Antibody design against an Arc-like DNA binding domain-containing protein from unclassified Sulfitobacter

Target sequence: MMEVEVRTKKKQLQLRLPPDLKSWIEEQAEANAASQNSEIVRAIRERMQRESIETIRAEANAIQAHADALEAEGMGE

Starting antibody Fv (heavy chain HC and light chain LC, each numbered sequentially): VH: EVQLVESGGGLVQPGGSLRLSCAASGFSISDYYIHWVRQAPGKGLEWVASISTKWDSTYYADSVKGRFTISADTSKNTAYLQMNSLRAEDTAVYYCARSNPKAPFIFLYWGQGTLVTVSS VL: DIQMTQSPSSLSASVGDRVTITCRASQSIINNLAWYQQKPGKAPKLLIYSASYLLSGVPSRFSGSRSGTDFTLTISSLQPEDFATYYCQQTYDYPVTFGQGTKVEIK

All structures and binding outcomes here are computed predictions, with no measurements behind them.

1. Problem: The starting antibody is the first baseline. Assuming a design were built with valine in place of HC Ile106, arginine in place of LC Tyr53, leucine in place of LC Tyr92 and glycine in place of LC Pro95, would it bind better? Solution: Probably not; it is predicted to fall far short. In the baseline, HC Ile106 rests against target Ile56, LC Tyr53 against target Ile53, and LC Tyr92 against target Arg45. Trimming or charging these side chains may weaken the fit, but the design cannot be reliably placed on the target.

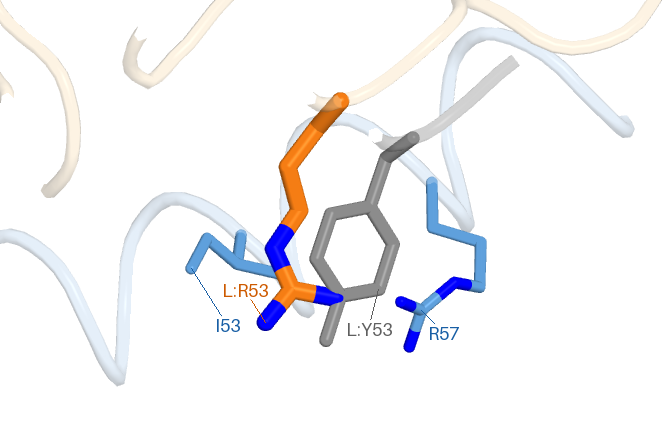
Arginine in place of LC Tyr53 near target Ile53 and Arg57, with the old side chain gray, the new orange and target residues blue. Each close-up shows one of several predicted models, with close polar atoms joined by dashes; the description keeps to bonds found in a majority of the models.

2. Problem: Would tyrosine in place of HC Phe105, isoleucine in place of HC Tyr109, tryptophan in place of LC Ile30 and histidine in place of LC Asn31 improve on the baseline? Solution: No, it is predicted to be a lateral change, so the baseline stays. HC Ile109 still meets target Ile63, LC Trp30 trades target Glu46 for Arg42, and LC His31 sits more snugly against target Gln49. Contacts mostly shift rather than grow.

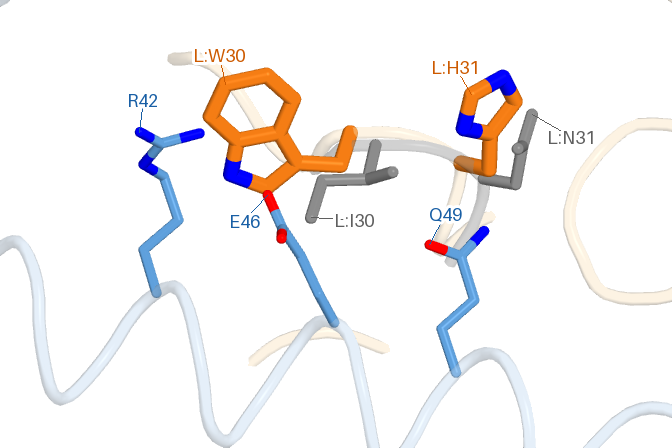
Tryptophan in place of LC Ile30 and histidine in place of LC Asn31, with target Arg42, Glu46 and Gln49.

3. Problem: Does binding get worse or better with tyrosine in place of HC Trp55, tyrosine in place of HC Lys102, glycine in place of LC Ile30 and glutamate in place of LC Tyr53? Solution: Worse, by prediction. No dependable complex emerges. The design removes side chains lying against target Thr55, Glu46 and Ile53, and glutamate seems a poor partner for that nonpolar isoleucine.

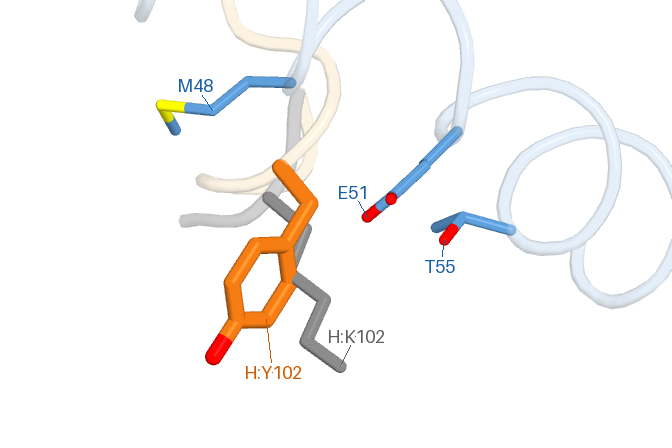
Tyrosine in place of HC Lys102, with target Met48, Glu51 and Thr55.

4. Problem: Would a design with asparagine in place of each of HC Thr58, HC Arg98 and LC Tyr94, and tyrosine in place of LC Asp93, beat the baseline? Solution: Probably not; it is expected to fall short. It forfeits two salt bridges, HC Arg98 to target Glu59 and LC Asp93 to target Arg45. Its position is uncertain, and neither loss can be singled out as the cause.

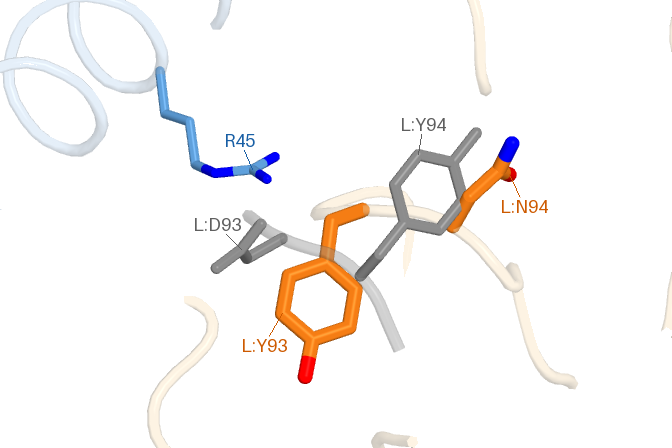
Tyrosine in place of LC Asp93 and asparagine in place of LC Tyr94, with target Arg45.

5. Problem: Would lysine in place of both HC Tyr32 and LC Asn31, valine in place of LC Ile30 and leucine in place of LC Tyr53 be an improvement? Solution: No, a predicted setback. The residues replaced by lysine only graze target Glu59 and Gln49, while the other replacements shrink side chains touching target Glu46 and Ile53. Reduced coverage may matter, though the new arrangement is unresolved.

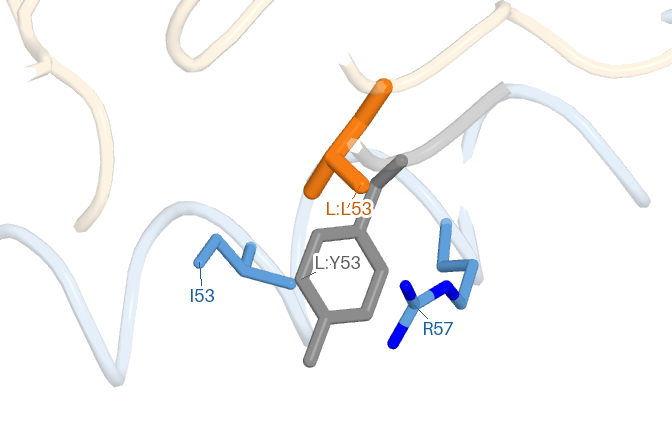
Leucine in place of LC Tyr53, with target Ile53 and Arg57.

6. Problem: Which way does binding move with valine in place of both HC Thr58 and HC Lys102, and serine in place of HC Pro104? Solution: It is predicted to worsen, and no trustworthy placement results. Valine lacks the reach and charge of HC Lys102, which lies along target Thr55. Serine may loosen the loop where HC Pro104 meets target Met48.

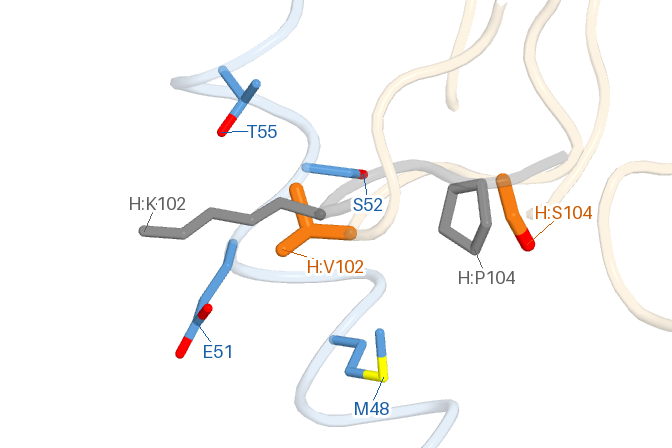
Valine in place of HC Lys102 and serine in place of HC Pro104, with target Met48, Glu51, Ser52 and Thr55.

7. Problem: Would a design with arginine in place of HC Tyr59, phenylalanine in place of HC Tyr109, leucine in place of LC Ile30 and tryptophan in place of LC Pro95 outdo the baseline? Solution: Most likely, yes; predicted binding improves, and this becomes the baseline. Where proline had no lasting contact, LC Trp95 lies against target Arg7 and hydrogen-bonds to its backbone. HC Arg59 brushes target Glu5, HC Phe109 keeps target Ile63, and LC Leu30 only skims the target. Reaching the target's N-terminal loop plausibly outweighs lost contacts, including one with target Met48.

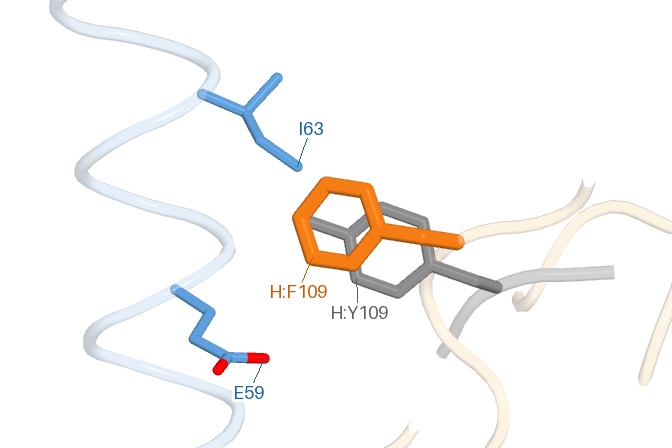
Phenylalanine in place of HC Tyr109, with target Glu59 and Ile63.

8. Problem: Would aspartate in place of HC Ser57, glycine in place of HC Arg98, tyrosine in place of LC Asn31 and proline in place of LC Trp95 improve on the baseline? Solution: No, a large predicted setback. The binding arrangement becomes uncertain. Proline cannot supply the broad ring or hydrogen bond that tryptophan offers target Arg7, and glycine cannot pair with target Glu59.

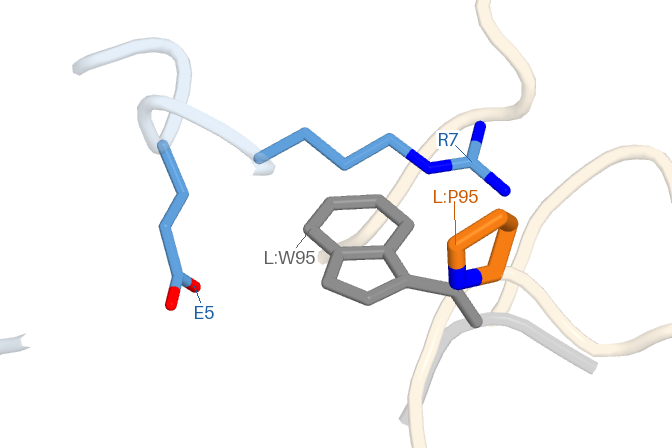
Proline in place of LC Trp95, overlaid on the baseline complex, with target Glu5 and Arg7.

9. Problem: Does binding get worse or better with arginine in place of both HC Lys102 and LC Tyr94, and glycine in place of LC Asn31? Solution: Better, by prediction, and all three replacements enter the baseline. HC Arg102 keeps lysine's contacts with target Ser52 and Thr55 and adds a salt bridge to target Glu51. LC Arg94 pairs with target Glu5, which tyrosine did not engage, while LC Gly31 still grazes target Gln49. HC CDR2 also gains target Met2 and Glu3. Matching these acidic sites with positive charge probably helps.

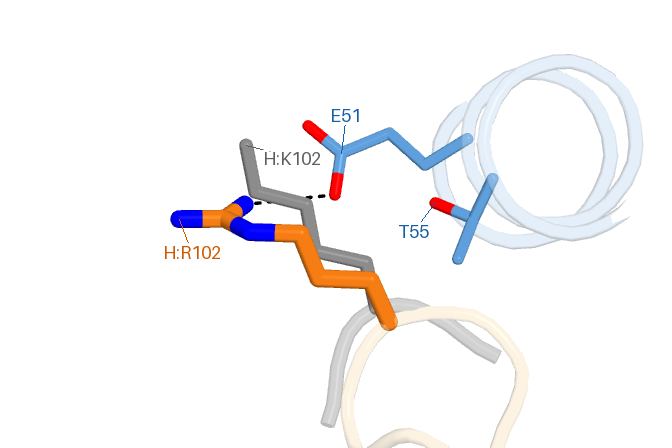
Arginine in place of HC Lys102, with target Glu51 and Thr55.

10. Problem: Would a design with proline in place of both HC Thr53 and LC Trp95, tyrosine in place of HC Arg102 and glutamate in place of LC Tyr53 beat the baseline? Solution: Probably not; it is predicted to fall far short. Every replaced residue touches the target, including HC Thr53 at target Met2 and LC Trp95 along target Glu5, Val6 and Arg7. Tyrosine also cannot form the salt bridge to target Glu51. No reliable model separates these effects.

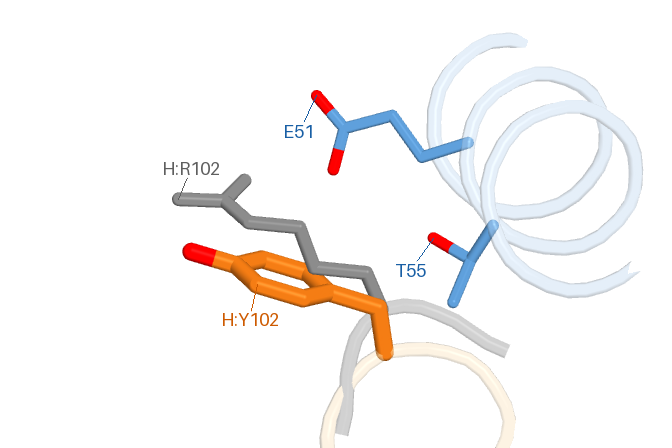
Tyrosine in place of HC Arg102, with target Glu51 and Thr55.

11. Problem: Would isoleucine in place of HC Thr58, tyrosine in place of HC Arg59, asparagine in place of LC Gly31 and proline in place of LC Trp95 be an improvement? Solution: No, predicted binding drops sharply. In the baseline, HC Thr58 touches target Met2 and pairs backbone to backbone with target Glu3 and Glu5, while HC Arg59 forms a salt bridge to that glutamate at position 5. Both contacts vanish, as does the hold of LC Trp95. Releasing the N-terminal loop likely explains the fall.

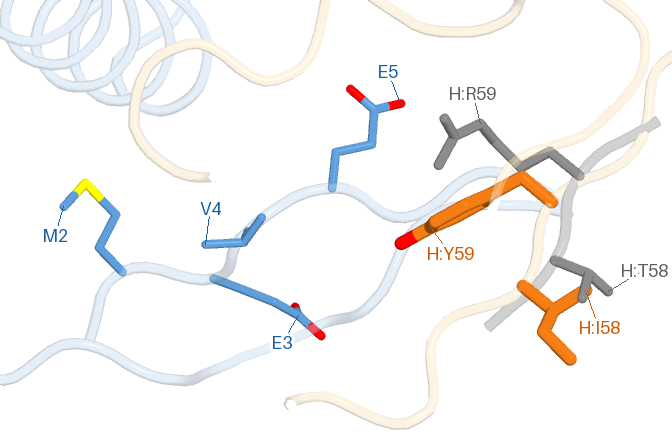
Isoleucine in place of HC Thr58 and tyrosine in place of HC Arg59, with target Met2, Glu3, Val4 and Glu5.

12. Problem: Which way does binding move with aspartate in place of HC Asn100, phenylalanine in place of HC Leu108 and tyrosine in place of LC Gly31? Solution: It is predicted to be far worse. HC Asn100 hydrogen-bonds to target Glu59, which aspartate could repel. The new rings might also crowd target Ile63 and Gln49, although the complex is too uncertain to confirm this.

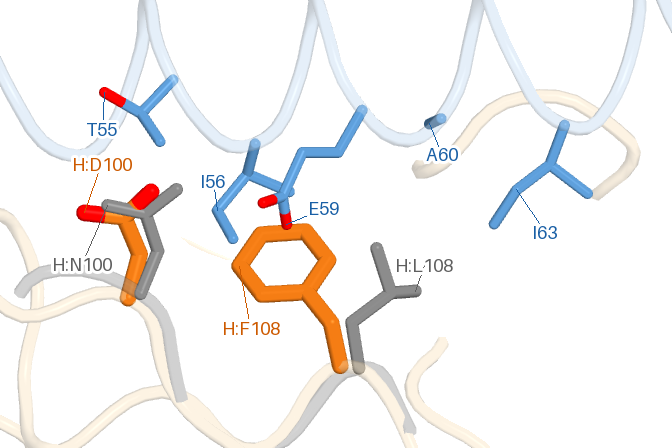
Phenylalanine in place of HC Leu108 and aspartate in place of HC Asn100, overlaid on the baseline complex, with target Thr55, Ile56, Glu59, Ala60 and Ile63.

13. Problem: Would a design with leucine in place of HC Thr53, asparagine in place of HC Arg98, threonine in place of HC Leu108 and isoleucine in place of LC Ser50 outdo the baseline? Solution: Most likely, yes; with better predicted binding, it becomes the baseline. LC Ile50 spans target Gln49, Ser52 and Ile53, whereas serine met only the last, so fuller nonpolar coverage may help. HC Thr108 retains target Ile63, and HC Leu53 merely grazes target Met2. The HC Arg98 salt bridge proves dispensable here, as HC Tyr32 gains a hydrogen bond to target Glu59.

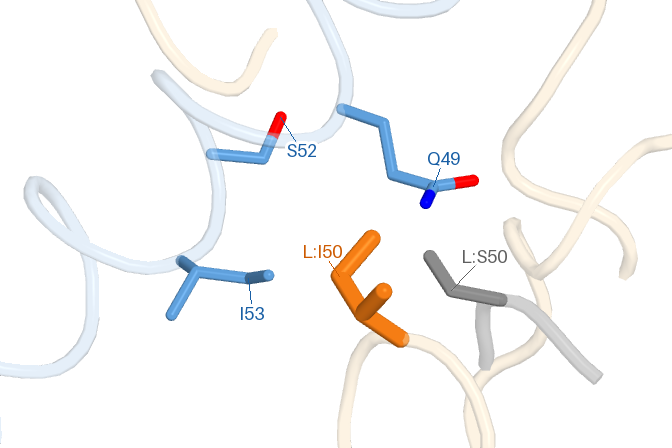
Isoleucine in place of LC Ser50, with target Gln49, Ser52 and Ile53.

14. Problem: Would glutamate in place of both HC Asp56 and LC Ile29, and phenylalanine in place of LC Tyr53, improve on the baseline? Solution: No, a large predicted setback. LC Phe53 preserves tyrosine's contacts with target Ile53 and Arg57, but LC Glu29 loses a faint touch on target Gln49. HC Glu56 lets go of target Met2 and Glu3, and its neighbors lose contacts too, suggesting a disrupted grip on the N-terminal loop.

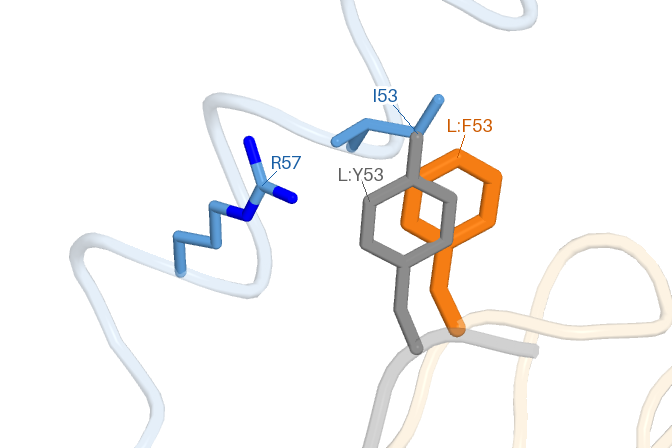
Phenylalanine in place of LC Tyr53, with target Ile53 and Arg57.

15. Problem: Does binding get worse or better with tryptophan in place of HC Tyr32, isoleucine in place of HC Ala103 and arginine in place of LC Gly31? Solution: Far worse, by prediction. HC Tyr32 hydrogen-bonds to target Glu59, HC Ala103 nestles among target Ser52, Thr55 and Ile56, and the LC Gly31 backbone bonds to target Gln49. All three replacements add bulk, so crowding is plausible, but no credible placement shows it.

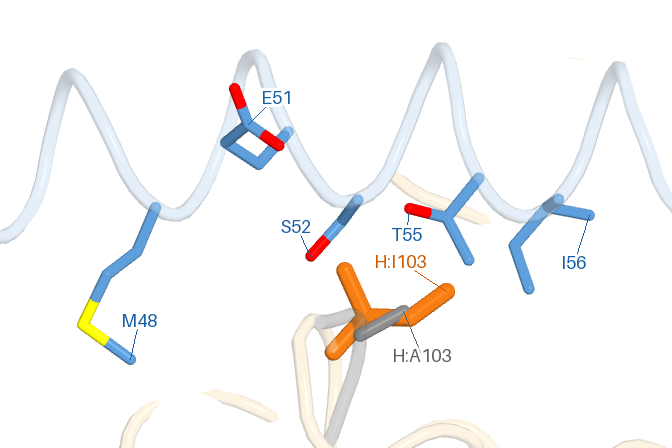
Isoleucine in place of HC Ala103, overlaid on the baseline complex, with target Met48, Glu51, Ser52, Thr55 and Ile56.

Design 13, which also carries the replacements from designs 7 and 9, is the best overall. It is predicted to bind far better than the starting antibody, with moderate confidence in its interface.

Final sequence: VH: EVQLVESGGGLVQPGGSLRLSCAASGFSISDYYIHWVRQAPGKGLEWVASISLKWDSTRYADSVKGRFTISADTSKNTAYLQMNSLRAEDTAVYYCANSNPRAPFIFTFWGQGTLVTVSS VL: DIQMTQSPSSLSASVGDRVTITCRASQSILGNLAWYQQKPGKAPKLLIYIASYLLSGVPSRFSGSRSGTDFTLTISSLQPEDFATYYCQQTYDRWVTFGQGTKVEIK

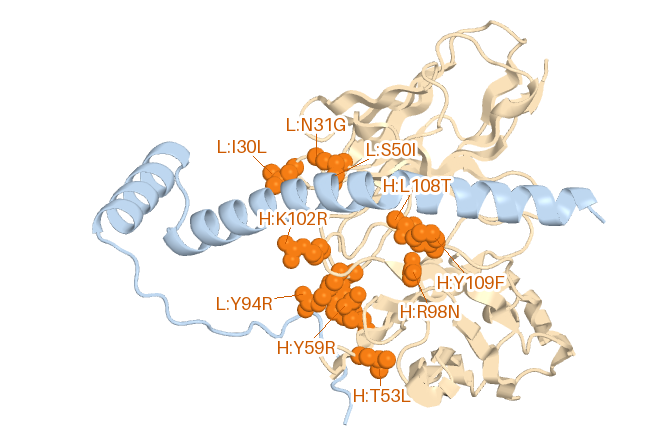
The final complex, with the target pale blue, the binder pale orange and side chains that differ from the start as orange spheres.

The predictions favor a binder that holds both the target's helical face and its N-terminal loop, though grouped replacements leave individual credit uncertain. On the helix, they favor nonpolar or aromatic side chains at HC 106 and 109 and LC 49, 50 and 53, covering target Ile53, Ile56 and Ile63. Target Glu51 suits arginine at HC 102, and target Glu59 suits neutral hydrogen-bond donors at HC 32 and 100.

On the loop, they favor HC Asp56 and Thr58 for backbone pairing, arginines at HC 59 and LC 94 for target Glu5, and tryptophan at LC 95 along target Glu5 to Arg7. They argue against restoring proline at LC 95, removing the positive charge at HC 102, placing charge at LC 53, acidifying HC 100, or adding bulk at HC Ala103 and LC Gly31.